Biochemist: The site on this YdhG-like domain-containing protein from Bacillales mixes aromatic rings with lysines and arginines, so a nanobody has to cover greasy surface while accommodating positive charge.

The target sequence is: MTKQKPQNIDEYVSQFPLETQRTLNALLTCLSEVVPEAEKGLKWGVPAFTYRRVLFTVGAFKNHINFYPTPATINTFNKELKPFSTTKSAIQLQLNQPLPFKLIREIARHRFKDVVENDAKWM

The starting nanobody is: QWQLVESGGGLVQAGGSLRLSCTASGFTVEDAYIGWYRQTAGNEREWVAFIFFGGDTNYADSVKGRFTISRDNAKNTVYLQMNSLKPEDTAVYYCAAGNHDGIDPSWGQGTPVTVSS

Predicted structure:
Amino acid sequence: MTKQKPQNIDEYVSQFPLETQRTLNALLTCLSEVVPEAEKGLKWGVPAFTYRRVLFTVGAFKNHINFYPTPATINTFNKELKPFSTTKSAIQLQLNQPLPFKLIREIARHRFKDVVENDAKWM
Amino acid sequence: QWQLVESGGGLVQAGGSLRLSCTASGFTVEDAYIGWYRQTAGNEREWVAFIFFGGDTNYADSVKGRFTISRDNAKNTVYLQMNSLKPEDTAVYYCAAGNHDGIDPSWGQGTPVTVSS
């Protein structure tokens, strides 16, 4: 009987405070517009965009949202990402700041093209 | 080839504790999404807890506050500490790992957990 509480992206988003929901929805909408070809669903308990491979995932946490476009993609945008908090595999987006939509679109577009054209992997 | 070996399952009374281990080979645990699913007879596997790259964690609502996932990079192992166990937690627990390369995760063989009332 016990099912994973969120079964889709909308259910995933609804479990967070409204501020987090607004930021998540803005990010997810942006990514959907950049890669309409991608299938959307949950993988590993978080929103995932898939086309041949997982393109990127998005995870919400207590004080931030992580965008996971792969380490290879982050390395490609290393200079543009200098003003942002990053880890090897995550771009950390703050809930109380405007999202850098132009950069997010460029990153998402790059990851998608790299998968389609080069079968790009995680690293 | 990615391999995952679970251990630590068993029989425990309600209110008790168990620690599950998932030891990985063929990849480094900090370079993967790693965590746990569980499955009861006749049902689909449901996710339980995951540890992400960089160490952030996510939990199913049914286990929040009772279960803790952690990672030991030196042992290439992920743990699930299960406290305040309930009969509803009875299931086969599977370790799962993946990254963006594949659509489907790699699975361990599972470790059974039985919580008696």
């Amino acid at each position: 009987m016990t099912k994973q509480k969120p079964q889709n992206i909308d259910e995933y988003v609804s479990q967070f405070p409204l501020e987090t929901q607004r930021t998540l929805n803005a990010l997810l909408t942006c990514l959907s517009e950049v890669v309409p070809e991608a299938e959307k669903g949950l993988k590993w308990g978080v929103p995932a965009f898939t086309y041949r491979r997982v393109l990127f995932t998005v995870g919400a946490f207590k004080n931030h949202i992580n965008f996971y476009p792969t380490p290879a993609t982050i390395n490609t945008f290393n200079k543009e990402l200098k003003p942002f908090s990053t880890t090897k595999s995550a771009i950390q987006l703050q809930l109380n700041q405007p999202l850098p939509f132009k950069l997010i679109r460029e990153i998402a577009r790059h990851r998608f093209k790299d998968v389609v054209e080069n079968d790009a992997k995680w690293m | 080839q990615w391999q995952l070996v679970e251990s630590g399952g068993g029989l425990v009374q309600a209110g008790g504790s168990l620690r599950l281990s998932c030891t990985a080979s063929g990849f480094t645990v900090e370079d993967a999404y790693i965590g746990w699913y569980r499955q009861t007879a006749g049902n689909e596997r449901e996710w339980v807890a995951f540890i992400f790259f960089g160490g952030d964690t996510n939990y199913a609502d049914s286990v929040k506050g009772r279960f803790t996932i952690s990672r030991d990079n030196a042992k290439n192992t992920v743990y699930l500490q299960m406290n305040s166990l309930k009969p509803e937690d009875t299931a086969v627990y599977y370790c799962a790992a993946g990254n963006h390369d594949g659509i489907d995760p790699s699975w361990g063989q599972g470790t059974p957990v039985t919580v008696s009332s």

Structural biologist: Every structure and binding outcome here comes from prediction, and nothing is measured. Numbering runs sequentially along each chain, without an antibody scheme. Each variant is built on the running best and compared with it.

Biochemist: What does Y33F+G102P do?

Structural biologist: It is predicted to weaken binding sharply. Binder Y33, in CDR1, rests against target W44 and hydrogen-bonds to target T57, while G102, in CDR3, only grazes target V54. The variant has no reliable placement. Phenylalanine lacks the hydroxyl and proline restricts the backbone, so either could be responsible.

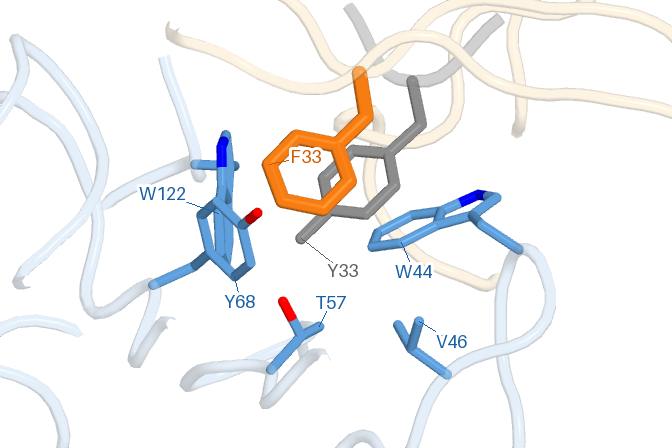
Y33F near target W44, T57 and Y68, with the old side chain gray, the new one orange and target residues blue. Throughout, dashed lines are the polar contacts of just the one model drawn; the text counts only contacts that most of the models share.

Biochemist: And I103Q, in CDR3?

Structural biologist: Computed binding falls steeply. The isoleucine lies against target T50 and R53, and its backbone hydrogen-bonds to target K43. Glutamine gives no dependable complex, perhaps because its polar amide suits this patch poorly.

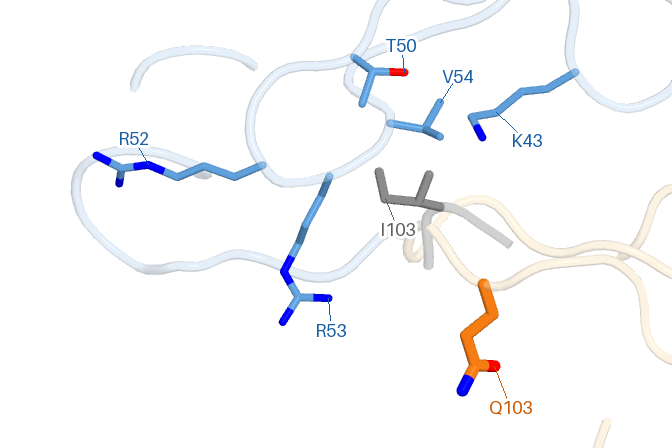
I103Q beside target K43, T50 and R53.

Biochemist: What about N99D+H100D in the same loop?

Structural biologist: Predicted binding is much weaker. Both original residues touch target W122. H100 also contacts target V54, T57 and T70 and hydrogen-bonds to the target backbone at V54 and Y68. With both aspartates the placement is uncertain, and their effects cannot be separated.

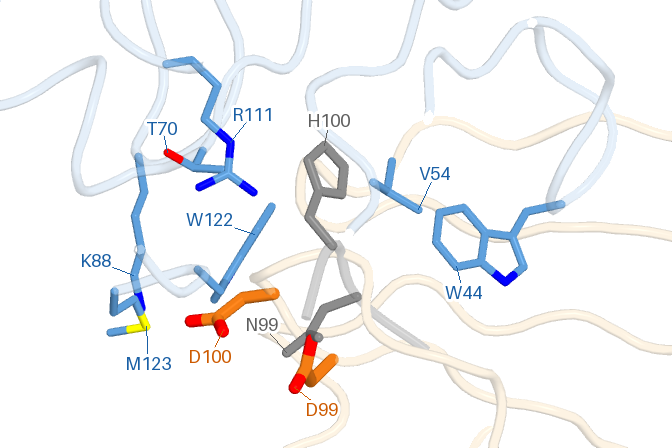
N99D+H100D laid onto the earlier pose, near target V54, T70 and W122.

Biochemist: How does H100Y fare?

Structural biologist: Computed binding drops a long way, and no trustworthy pose emerges. An aromatic ring alone seems insufficient; tyrosine may be too long for the histidine's space.

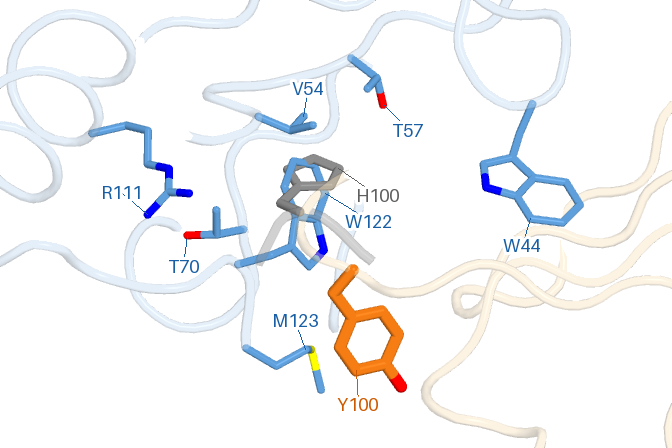
H100Y among target V54, T57, T70 and W122.

Biochemist: And H100D by itself?

Structural biologist: It too is predicted to weaken binding greatly, again without a reliable pose. Aspartate probably cannot replace the ring's packing, and burying its charge would be costly.

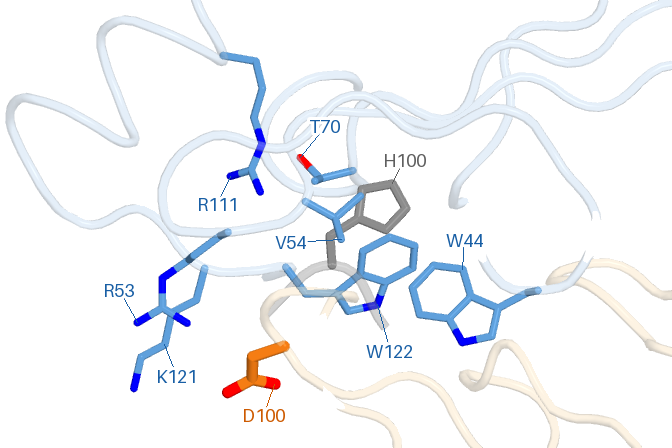
H100D laid onto the earlier pose, near target V54, T70 and W122.

Biochemist: What happens with F53P, in CDR2?

Structural biologist: Computed binding goes up, making this the running best. The phenylalanine touches target Y68, S89 and W122, whereas proline keeps only W122. Binder H100 gains target W44 and F56 but loses T57 and its bond to Y68. Proline may favor a useful loop shape, though the contacts do not explain the gain.

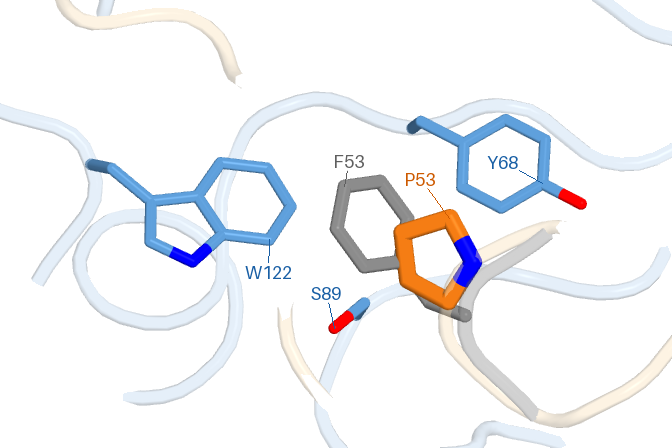
F53P beside target Y68, S89 and W122.

Biochemist: On that background, Y33F+I103L?

Structural biologist: The pair is predicted to weaken binding. F33 keeps target W44 and W122 and adds Y68, but loses the hydrogen bond to T57. L103 touches target T50 and R53 without the backbone bond to K43. Either lost bond could matter.

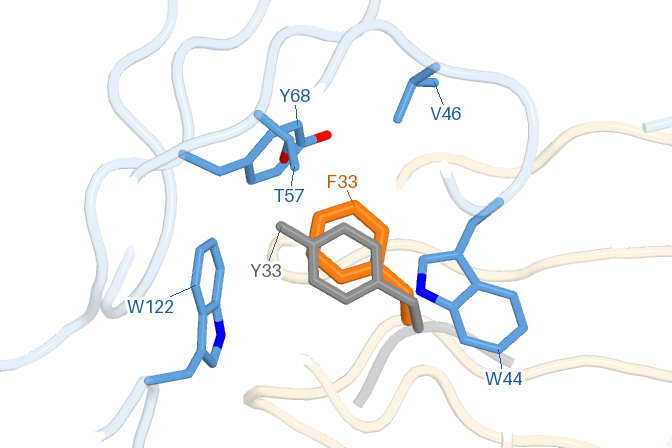
Y33F near target W44, T57, Y68 and W122.

Biochemist: What about G102D?

Structural biologist: It is predicted to strengthen binding and is carried forward. Like glycine, the aspartate scarcely reaches target V54. Elsewhere, binder W2 gains contact with target W122, and H100 regains its bond to the backbone of target Y68. An acid may suit this basic site, but no direct contact shows that.

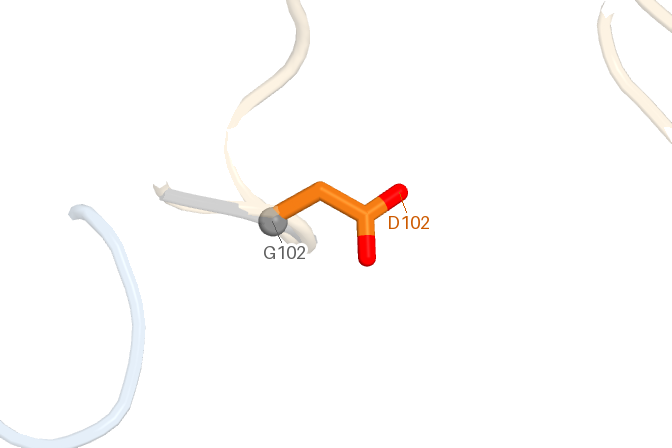
G102D, with no target residue close enough to draw.

Biochemist: And next door, D101W?

Structural biologist: Computed binding goes down sharply. D101 forms a salt bridge with target R53, lies against K121 and hydrogen-bonds to W122. Tryptophan gives all that up, touching only target W44 as the nanobody shifts. A bulky neutral ring apparently cannot sustain this polar network.

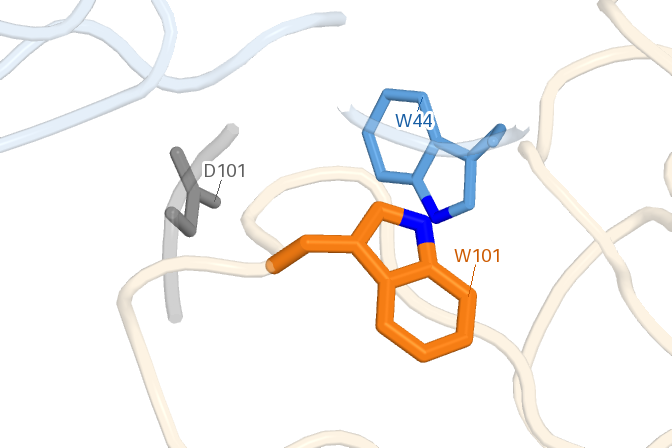
D101W near target W44, with the old binder laid onto the new pose.

Biochemist: How about N58D+H100D?

Structural biologist: Predicted binding is far weaker. In CDR2, position 58 trades contact with target F61 for a salt bridge to K3 in a displaced pose. D100 meets target K121 and W122 but loses the backbone pairing with V54. Its earlier result makes H100D the likelier cause, though N58D is not isolated.

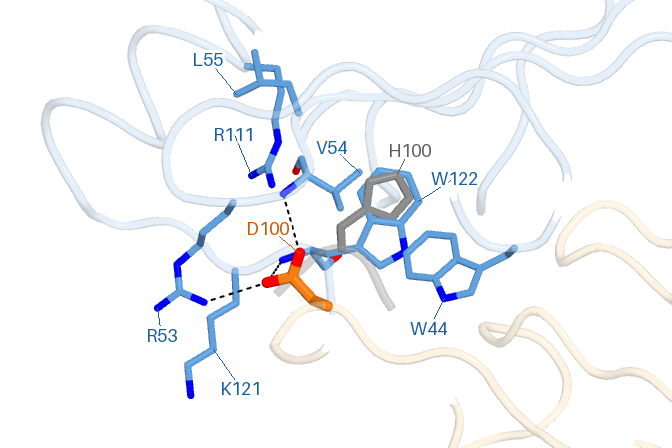
H100D near target V54, K121 and W122.

Biochemist: What does F50V do, in CDR2?

Structural biologist: Computed binding rises, and this becomes the running best. Both side chains touch target W44. With valine, framework W47 hydrogen-bonds to that residue's backbone and framework E46 reaches target K5. The smaller side chain may let the framework settle closer.

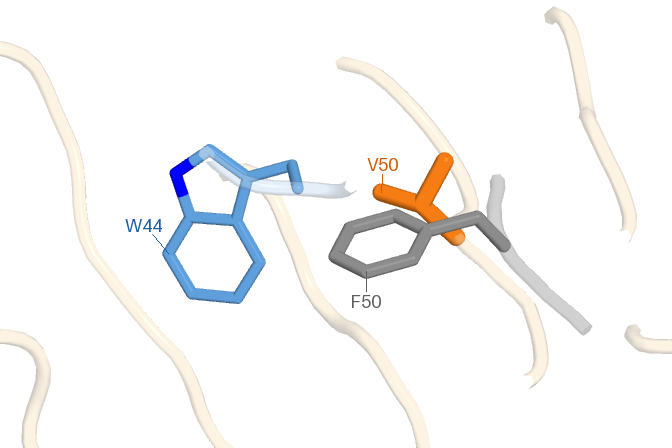
F50V beside target W44.

Biochemist: And H100W?

Structural biologist: It is predicted to weaken binding severely. Tryptophan reaches target K43, W44 and T57, but loses F56, Y68, T70 and the backbone bond to V54. The nanobody moves, plausibly to accommodate the larger ring.

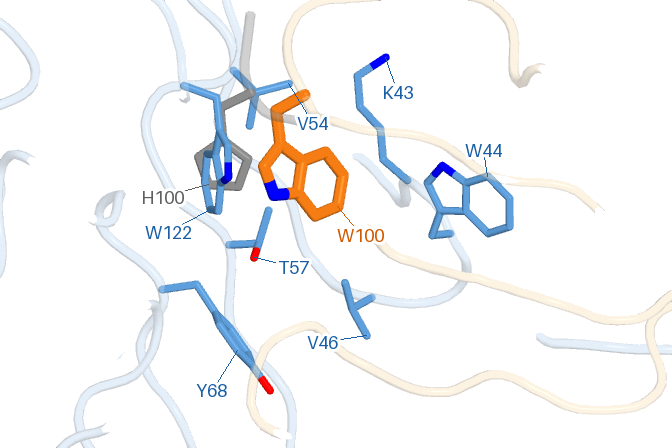
H100W among target K43, W44, V54 and W122.

Biochemist: How does H100D behave on this background?

Structural biologist: Computed binding again drops steeply. Histidine nestles among target V54, F56, Y68, T70 and W122, whereas aspartate merely brushes V54. The intervening changes do not make the ring dispensable.

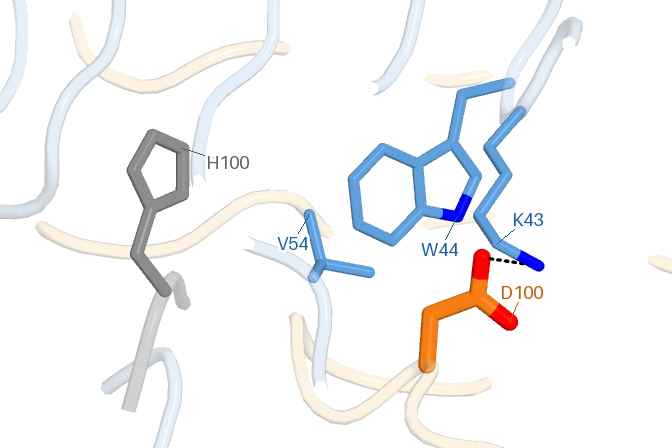
H100D near target K43, W44 and V54, with the old binder laid onto the new pose.

Biochemist: What about Y33V?

Structural biologist: Predicted binding weakens greatly, with no credible placement. Tyrosine spans target W44, T57 and W122 and hydrogen-bonds to T57. Valine has no hydroxyl and probably lacks the reach.

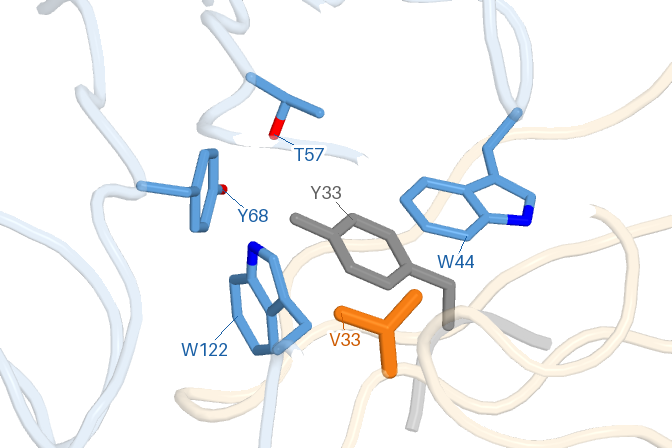
Y33V near target W44, T57 and W122.

Biochemist: And G35P+I103L?

Structural biologist: Computed binding goes up, and both changes are kept. In CDR1, proline rests against target W44, which glycine hardly reaches. L103 retains target T50, R53 and, this time, the backbone bond to K43, while losing R52. Binder D56 also gains a hydrogen bond to target H64. Added packing may help, but neither change can take the credit alone.

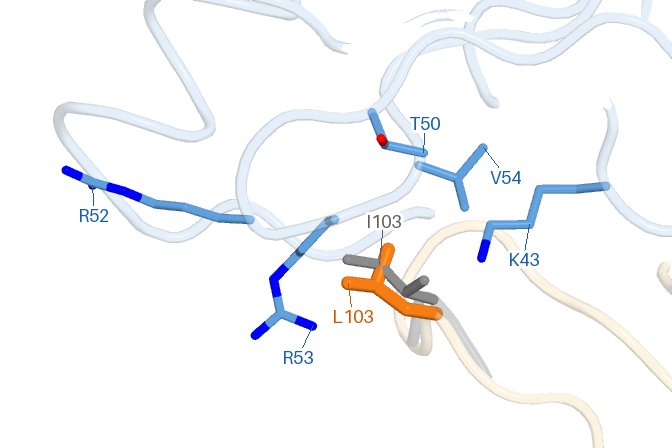
I103L beside target K43, T50, R52 and R53.

Biochemist: What comes of P35S+Y59R?

Structural biologist: Predicted binding is about the same, so the running best stays. Serine replaces proline's packing with a hydrogen bond to the backbone of target W44, possibly an even trade. In CDR2, either residue at 59 only skims target Q15.

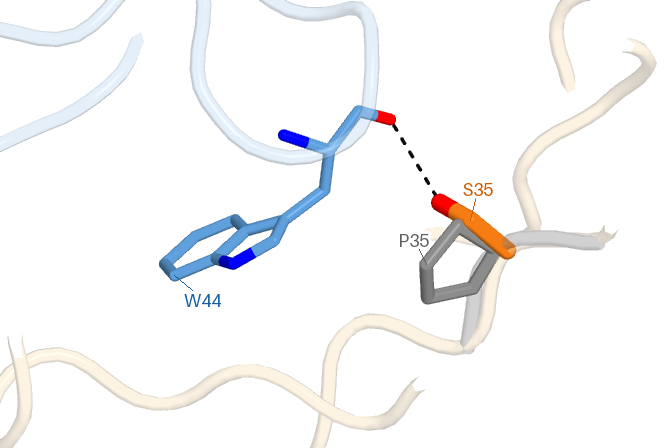
P35S beside target W44.

Biochemist: And D101E?

Structural biologist: Computed binding is essentially unchanged, and D101 stays. Glutamate keeps the backbone bond to target R53, moves the salt bridge to K121 and loses W122. Either acid seems able to find a positive partner.

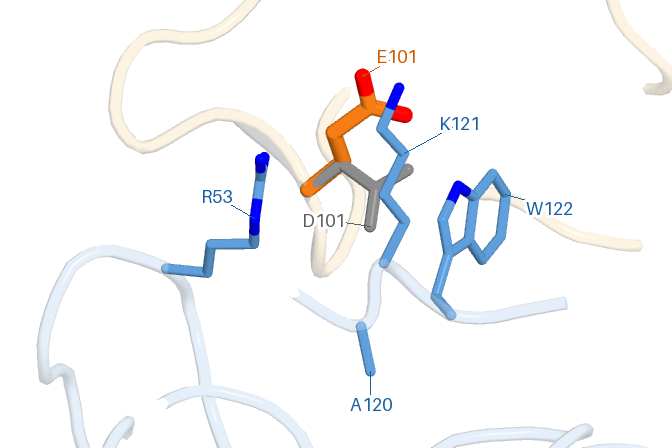
D101E near target R53, K121 and W122.

Biochemist: Which design is best overall?

Structural biologist: The one carrying G35P+F50V+F53P+G102D+I103L, which is predicted to bind far more strongly than the start, with a confidently modelled interface.

Its sequence is: QWQLVESGGGLVQAGGSLRLSCTASGFTVEDAYIPWYRQTAGNEREWVAVIFPGGDTNYADSVKGRFTISRDNAKNTVYLQMNSLKPEDTAVYYCAAGNHDDLDPSWGQGTPVTVSS

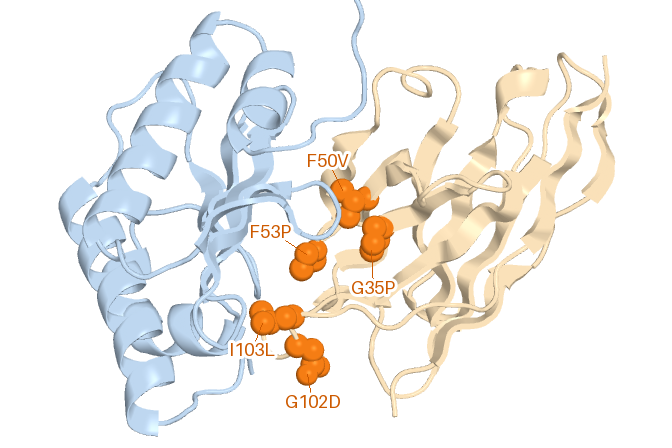
The final complex, with the target pale blue, the binder pale orange and side chains that differ from the start as orange spheres.

Biochemist: So what does this target want from a binder?

Structural biologist: In CDR3, the predictions favor histidine at 100, paired with the backbone of target V54; an acid at 101, near target R53 and K121; and isoleucine or leucine at 103, against target T50. In CDR1 they favor tyrosine at 33, offering a ring to target W44 and a hydroxyl to T57. Binder W47, F52 and D56 also line the interface, though no variant probes them.

Around that core, they favor valine at 50, proline at 53 and aspartate at 102, and accept proline or serine at 35 in the combinations tried. They argue against an acid or a larger ring at 100, tryptophan at 101, glutamine at 103, and giving up the tyrosine at 33.